# Fitting an antibody to a DUF2188 protein

A surface that mixes arginines, aspartates, hydrophobic side chains and exposed backbone poses a chemical problem: a binder must cover the nonpolar parts while replacing the water it strips from the polar ones. Here that surface belongs to a DUF2188 domain-containing protein from Brevundimonas sp., and the binder is an antibody Fv. All structures and binding effects described here are computed, not measured.

Target sequence: MITSGRHVISGLRGGWRVRMTGAHKATRVFPTREEAIAFARAETRREGGDLFIHNDDGTVDDVRTYERRVG

Starting antibody: VH: EVQLQQSGTVLARPGTSVKMSCKASGYTFTNYYMHWVKQRPGQGLEWIGSIRPYDGKTNYKQKFKGKAKLTAVTSASTAYMEVNSLTNEDSAVYYCTRDDDLGVLEYWGQGTLVTVSA VL: DIQMTQTTSSLSASLGDRVTIGCRASQDLRGVLNWYQQKPDGAVRLLIYYSNNLQSGVPSRFSGSGSGTHFSLTISNLEQEDIGTYFCHQNLNSPLTFGSGTKLEIK

Co-folded model of the target and the binder:
């Protein structure tokens, strides 16, 4: 099983993007960092895996790891 | 096809400056950071810094602040690096490399060889 | 600054071998580690990003593993074109830093 990660990254022309590791294009674009984080966190909690939150310069600000919720 | 074409070999004297170029094609130049990496002969890779071409914002490794200057000319899709006060320690191959939004150095130029000698 | 250590500076192997190149970080990288190949002519390409993600166009015989401070690049079924020097790299913190490299030769 391949575990996918999600990234919250700054849009160079404004906004904040959520992107899967390995995907070339953004999944969703949000007007604020907080909204992008909330979206990415909810999806990562559901699926399990890592959430990478980036600084403006591309380095990583925070990494959160969630265990997959399995019933 | 993403390409980064770097300027040619430079032979320079100590105490002078060199300015090298990195011409980008195959993508929107202003959408990605450009990074510069130094490799002395027979040695490893050392990160110098990065530039965001959209607004010219730069980040430098501390030892290169004041030593290297990163600029970009968006109308020409070209990034530049100037290295001043050259010494033998500046003799190296210098690479430009574009990141992928995730901080990963995805595409690399062919390198520019700089040789500093008296 | 995060120090990256590749204790093996060079490695010889035969065609078809499985080789593993190690990399150690001075602190937990949280999986933010990448691998690059430098060919003998100086050309550099990305192989693996974020510990275990294979870059598009890179053969599936390359794989990455590890977590925390210890990471590995594995090349299965070694081929002649795999000659070169392999560098680990972290982009967790500025300044970005590389390992010293592991030169792979084929005997």
């Amino acid at each position: 099983m391949i575990t996918s990660g999600r990234h919250v990254i700054s849009g160079l022309r404004g906004g904040w993007r959520v992107r899967m590791t390995g995907a070339h294009k953004a999944t969703r674009v949000f007007p604020t960092r907080e909204e992008a984080i909330a979206f990415a966190r909810a999806e990562t909690r559901r699926e399990g895996g890592d959430l990478f939150i980036h600084n403006d310069d591309g380095t990583v600000d925070d990494v959160r790891t969630y265990e997959r919720r399995v019933g | 096809e993403v390409q980064l074409q770097q300027s040619g070999t430079v032979l320079a004297r100590p105490g002078t400056s060199v300015k090298m170029s990195c011409k980008a094609s195959g993508y929107t130049f202003t959408n990605y950071y450009m990074h510069w990496v130094k490799q002395r002969p027979g040695q490893g890779l050392e990160w110098i810094g990065s530039i965001r071409p959209y607004d010219g914002k730069t980040n430098y490794k501390q030892k290169f602040k004041g030593k290297a200057k990163l600029t970009a000319v968006t109308s020409a899709s070209t990034a530049y690096m100037e290295v001043n006060s050259l010494t033998n320690e500046d003799s190296a191959v210098y690479y430009c490399t574009r990141d992928d939004d995730l901080g990963v150095l995805e595409y690399w130029g062919q390198g520019t060889l700089v040789t500093v000698s008296a | 600054d995060i120090q990256m250590t590749q204790t093996t500076s060079s490695l010889s192997a035969s065609l078809g071998d499985r080789v593993t190149i190690g990399c150690r970080a001075s602190q937990d990288l949280r999986g933010v580690l990448n691998w690059y190949q430098q060919k003998p002519d100086g050309a550099v390409r990305l192989l693996i990003y974020y510990s275990n993600n294979l870059q598009s166009g890179v053969p599936s015989r390359f794989s990455g593993s590890g977590s925390g401070t210890h990471f590995s690049l594995t090349i299965s079924n070694l081929e002649q074109e795999d000659i070169g020097t392999y560098f680990c790299h972290q982009n967790l913190n500025s300044p970005l830093t590389f390992g010293s490299g592991t030169k792979l030769e084929i005997k």

HC and LC mark the antibody's heavy and light chains, each numbered sequentially. At the start, the HC loops face target residues including R13, R17, R19, D56 and D57, while the LC covers target T21, F52, V60 and V63. Each candidate is built on the reference, the best design so far, and compared with it.

## 1. HC N31D and LC N91H

With HC N31D and LC N91H, the modelled interface improves greatly. HC N31, in CDR-H1, only grazes target L12 and R13, whereas the similarly sized but charged aspartate forms a salt bridge with R13. LC position 91 stays at the fringe of target G58, T59 and V60. The salt bridge is the likelier explanation, though neither mutation is tested alone. Both enter the reference.

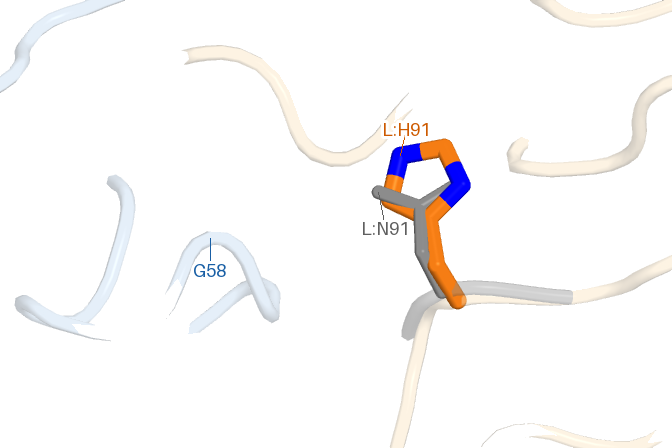
LC N91H beside target G58, with the old side chain in gray, the new one in orange and the target in blue. Here and below, any dashes link polar atoms that lie close in one sampled model; some don't hold up in repeat predictions, and the text doesn't count them.

## 2. LC L92F

LC L92F is predicted to weaken binding sharply. This CDR-L3 leucine rests against target V60, and their backbones share a hydrogen bond. Phenylalanine reaches target V63 as well, but the backbone bond passes to LC H91, and HC Y54 loses contact with target L12. The shift suggests a less favorable seating of the loop. Leucine stays.

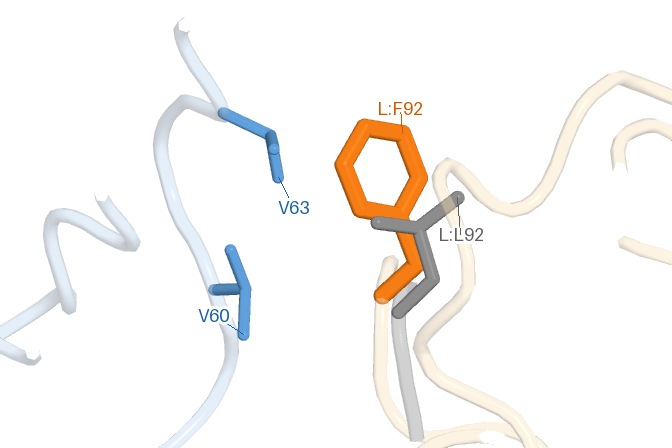
LC L92F with target V60 and V63.

## 3. LC R30Y

The candidate carrying LC R30Y is far less likely to bind, by the model. Both side chains lie against target V63 from CDR-L1, but only arginine hydrogen-bonds to its backbone. A long, flexible donor probably suits this stretch better than a rigid ring, and the reference keeps it.

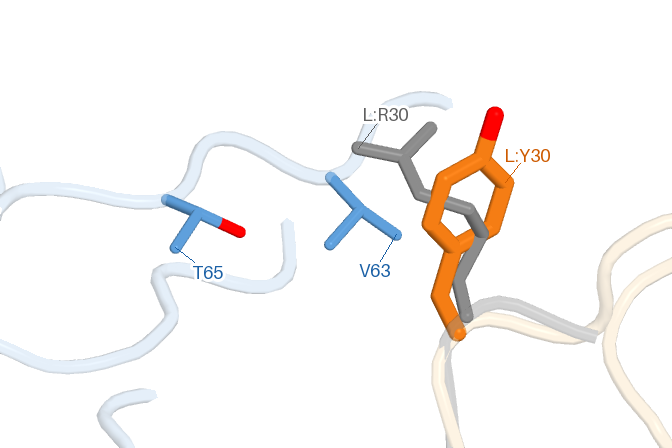
LC R30Y with target V63 and T65.

## 4. HC T30N and LC Y50N

Pairing HC T30N with LC Y50N makes the modelled interface deteriorate severely. In the reference, HC T30 only skims target L12 and R13, while LC Y50 in CDR-L2 nestles against target H7, T21 and F52. The candidate cannot be placed reliably, so its contacts are unknown. Losing the ring is a plausible but unproven cause. Neither mutation is kept.

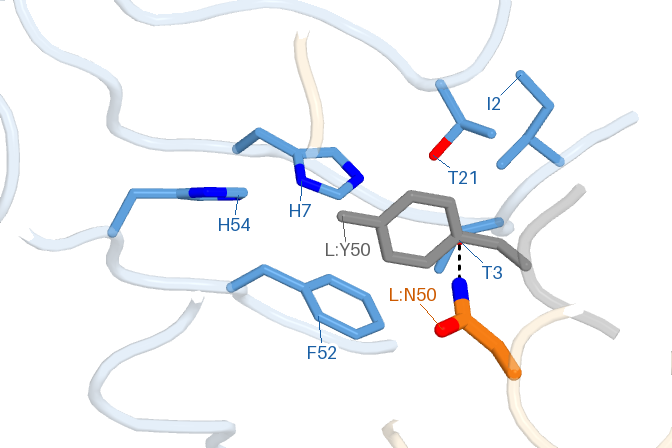
LC Y50N with nearby target residues, including H7, T21 and F52.

## 5. HC D99Q

HC D99Q is predicted to strengthen binding and joins the reference. The CDR-H3 aspartate has no lasting target contact, whereas glutamine hydrogen-bonds to the backbone of target D57. The longer, neutral amide also removes a negative charge near an acidic loop, and either effect may help. The gain comes despite lost hydrogen bonds from HC Y33 to target D56 and HC D100 to target R19, and lost packing between HC Y54 and target L12.

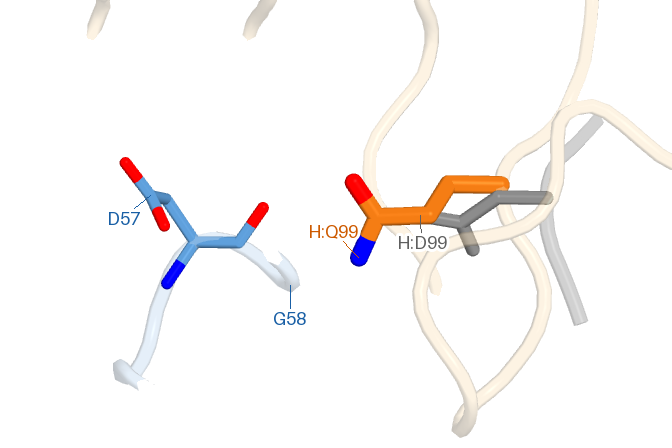
HC D99Q with target D57 and G58.

## 6. LC L92Y

LC L92Y leaves predicted binding about the same and is not adopted. Tyrosine preserves both the packing and the backbone bond with target V60, while HC L102 gains contact with target I9. A ring therefore fits here. The contacts do not explain why phenylalanine, on the earlier reference, disturbs the bond when tyrosine does not.

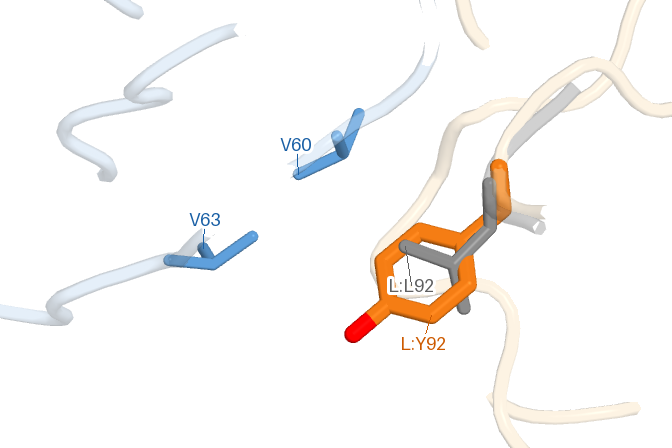
LC L92Y with target V60 and V63.

## 7. LC N52R

With LC N52R, the modelled interface holds roughly level, so the reference stands. The CDR-L2 asparagine brushes target M1, I2 and T3, and arginine brushes only I2. HC Q99 loses its bond to target D57 without evident cost, hinting that this bond is not the whole benefit of HC D99Q.

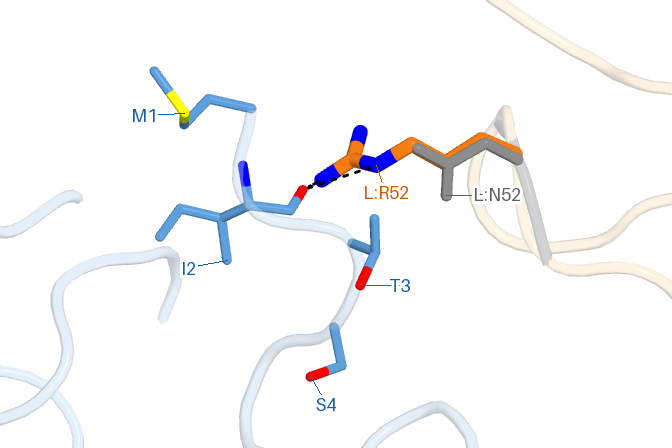
LC N52R with target M1, I2, T3 and S4.

## 8. HC Y33F and LC N52Y

The candidate with HC Y33F and LC N52Y is about as likely to bind as the reference, by the model. Without its hydroxyl, the CDR-H1 ring keeps contact with target D57 but loses D56. The new LC tyrosine hydrogen-bonds to the backbone of target T3. These effects may cancel, or both may be small. Neither mutation is carried forward.

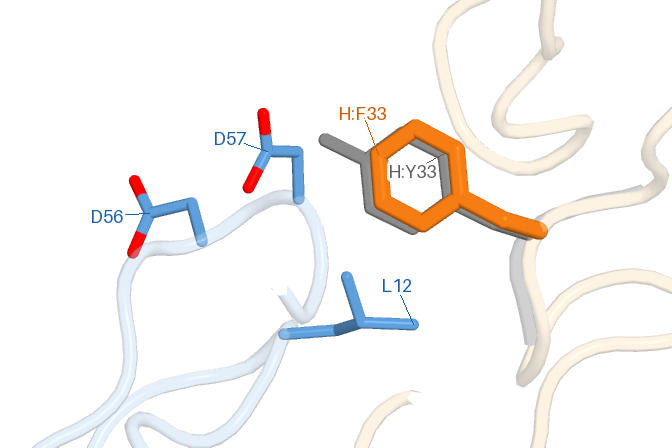
HC Y33F with target L12, D56 and D57.

## 9. HC D101T and HC G103I

Together, HC D101T and HC G103I are predicted to weaken binding greatly and are discarded. HC D101 in CDR-H3 lies against target I9 and R19 and forms salt bridges with R17 and R19. Neutral threonine cannot pair those charges and hardly engages. Isoleucine adds packing against target H54, while contacts shift elsewhere. The lost salt bridges probably dominate, although replacing a flexible glycine may also strain the loop.

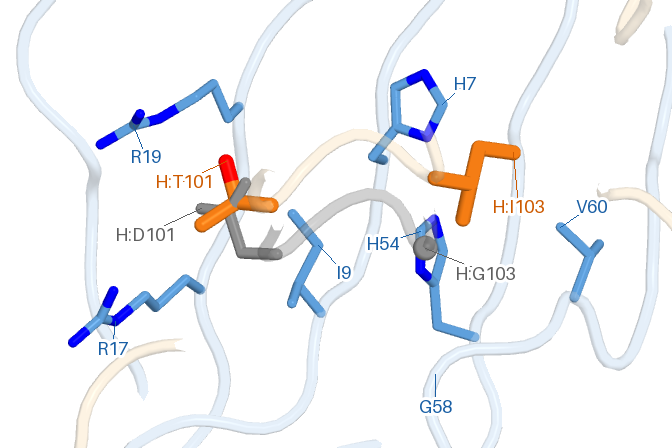
HC D101T and HC G103I with target residues including I9, R17, R19 and H54.

## 10. HC R52A

HC R52A makes little difference to predicted binding. Alanine still meets target L12 from CDR-H2, while HC Y33 gains contact with target L12 and HC Y54 with target R13. The arginine's charge and length appear dispensable, perhaps because neighboring rings compensate. The reference is unchanged.

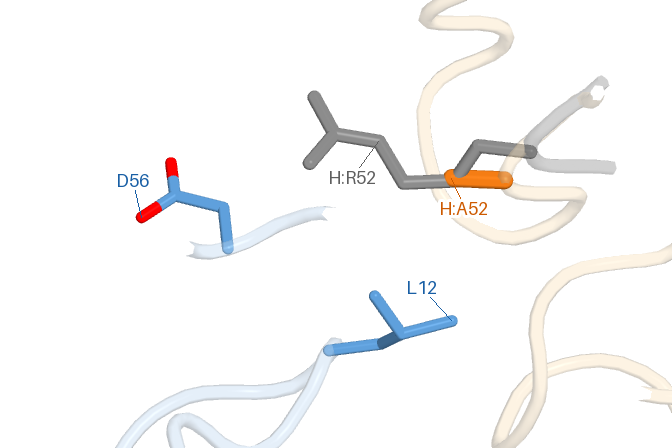
HC R52A with target L12 and D56.

## 11. HC T30I, HC L102A and LC L92E

Combining HC T30I, HC L102A and LC L92E leaves the modelled interface about as good as before, and none is retained. Isoleucine trades a hydrogen bond to target R13 for packing. Alanine gives up leucine's close fit against target H7, R19 and T21. Glutamate loses packing against target V60 but keeps the backbone bond.

Meanwhile, HC D100 gains a salt bridge with target R19, which may offset the losses, and LC R30 moves its hydrogen bond from the backbone of target V63 to that of V60. An even total does not show that each mutation is harmless.

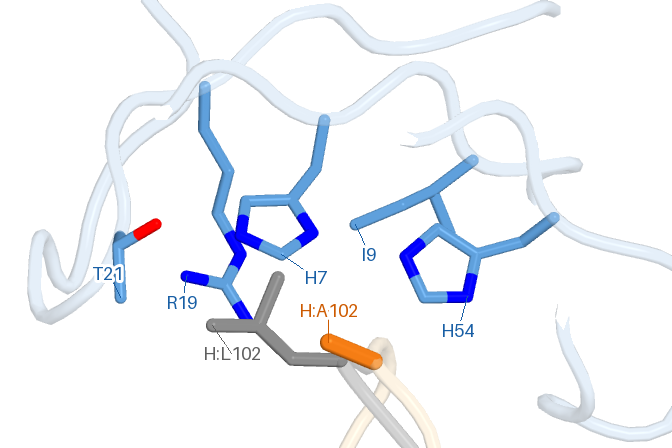
HC L102A with target H7, I9, R19, T21 and H54.

## 12. HC G103L and LC Y50F

HC G103L with LC Y50F makes the antibody less likely to bind, by the model. Glycine scarcely meets target G58, whereas leucine presses against G58 and T59. Phenylalanine retains the tyrosine's contacts with target H7, T21 and F52. No lost contact explains the decline, which may reflect a crowded CDR-H3 or the missing hydroxyl. Both mutations are dropped.

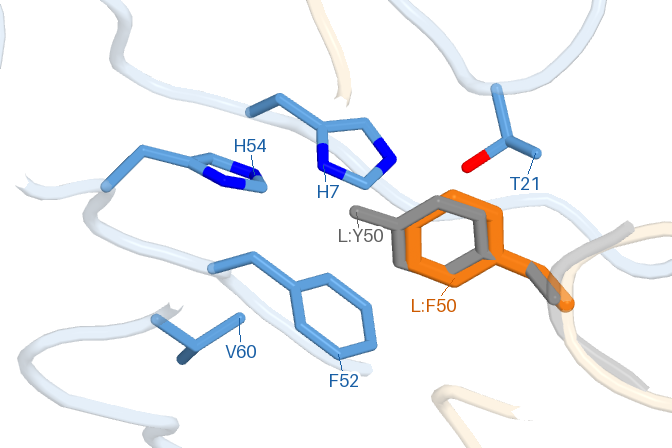
LC Y50F with target residues including H7, T21 and F52.

## 13. LC N52S

Predicted binding is essentially unchanged by LC N52S. Serine, like asparagine, makes only glancing contact with target M1, I2 and T3, so this position seems to contribute little. Asparagine remains.

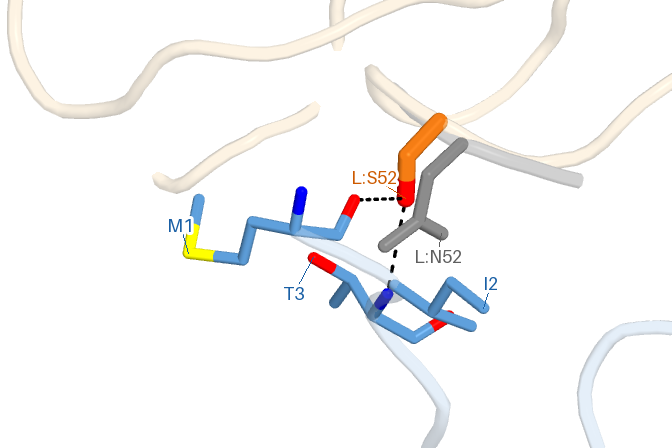
LC N52S with target M1, I2 and T3.

## 14. HC Y33W, LC N53Y and LC L92Y

With HC Y33W, LC N53Y and LC L92Y, the modelled interface improves, and all three enter the reference. Tryptophan keeps the packing against target D56 and D57 and adds a hydrogen bond to the D56 backbone, as its indole NH allows. LC N53 only skirts target T21 and G22, but tyrosine covers both, reaches I2 and hydrogen-bonds to the T3 backbone.

LC Y92 preserves the contacts with target V60, and HC Y54 gains packing against target R13. Since LC L92Y alone is neutral, the other two mutations probably supply the gain, in unknown shares.

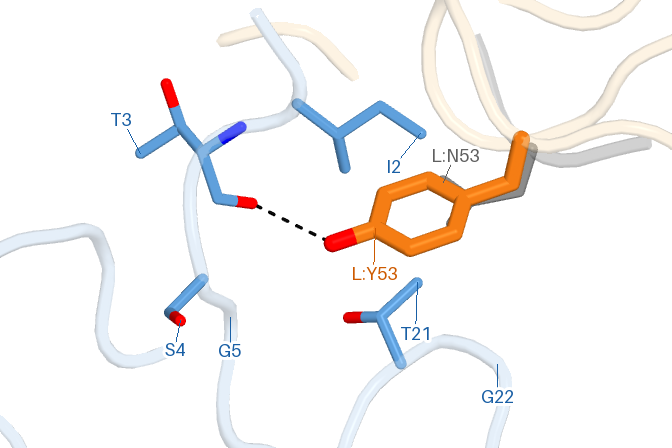
LC N53Y with target residues including I2, T3, T21 and G22.

## 15. HC Y54W, LC R30L and LC Y49N

The combination of HC Y54W, LC R30L and LC Y49N is predicted to weaken binding and is set aside. Tryptophan keeps target L12 but loses R13. Leucine still meets target V63 but cannot make the hydrogen bond that LC R30 now offers to target T65. At LC framework position 49, the shorter asparagine largely withdraws from target T21. Each mutation removes something, so none can be singled out.

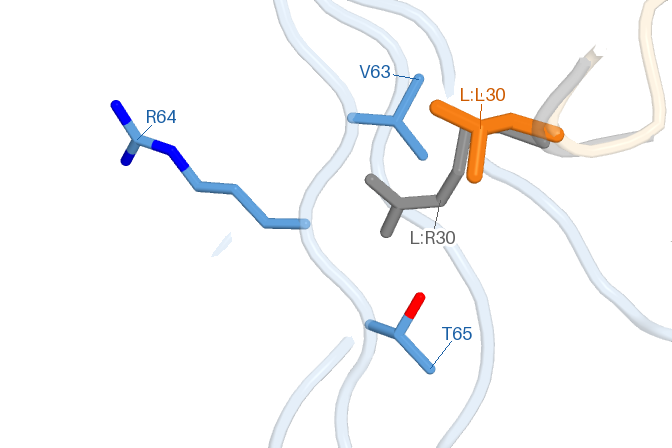
LC R30L with target V63, R64 and T65.

## 16. HC G103L and LC N52E

When HC G103L accompanies LC N52E, the modelled interface deteriorates, and the reference stands. Leucine again makes closer contact with target G58. Glutamate keeps asparagine's current packing against target I2 and adds a hydrogen bond to the T3 backbone, while HC Y54 loses target R13. Since LC position 52 tolerates several other residues, suspicion falls on the glycine replacement, though it is never tested alone.

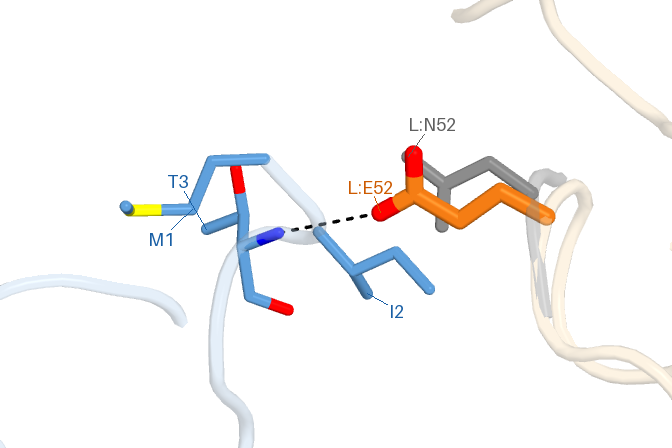
LC N52E with target M1, I2 and T3.

## What this target wants from a binder

The best design is candidate 14, carrying HC N31D, Y33W and D99Q with LC N53Y, N91H and L92Y. By the model, it is far more likely to bind than the starting antibody, and its interface is predicted with confidence.

Final antibody: VH: EVQLQQSGTVLARPGTSVKMSCKASGYTFTDYWMHWVKQRPGQGLEWIGSIRPYDGKTNYKQKFKGKAKLTAVTSASTAYMEVNSLTNEDSAVYYCTRQDDLGVLEYWGQGTLVTVSA VL: DIQMTQTTSSLSASLGDRVTIGCRASQDLRGVLNWYQQKPDGAVRLLIYYSNYLQSGVPSRFSGSGSGTHFSLTISNLEQEDIGTYFCHQHYNSPLTFGSGTKLEIK

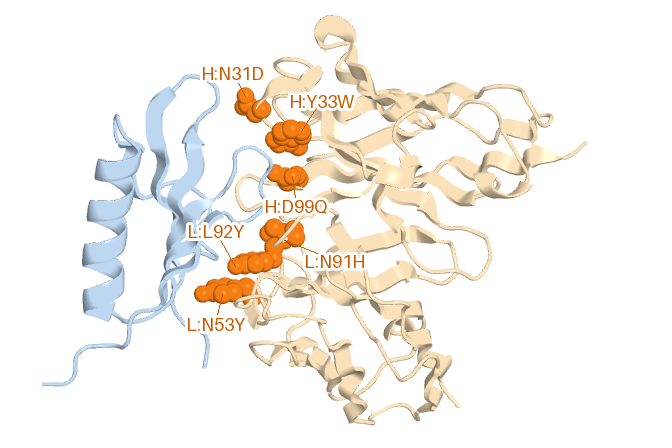
The whole final complex, with the target in pale blue, the antibody in pale orange and side chains that differ from the start as orange spheres.

The predictions favor matching charge locally. Aspartates suit HC 31, opposite target R13, and HC 101, opposite target R17 and R19. Near target D56 and D57, they favor neutral hydrogen-bond donors: tryptophan at HC 33 and glutamine at HC 99.

Rings supply much of the modelled packing. LC Y49, Y50 and Y53 together cover target I2, H7, T21, G22 and F52, while HC Y54 covers target L12 and R13. HC L102 and LC V32 add aliphatic contact. Along target V60 to T65, the predictions favor a flexible donor, arginine, at LC 30 and a residue at LC 92 that preserves backbone pairing with target V60. HC 52 and LC 52 appear more permissive.

The predictions disfavor tyrosine at LC 30 and phenylalanine at LC 92. On the weaker evidence of combined mutations, they also argue against removing the charge at HC 101, removing the ring at LC 50, or putting a bulky residue in place of HC G103, even when it adds contact.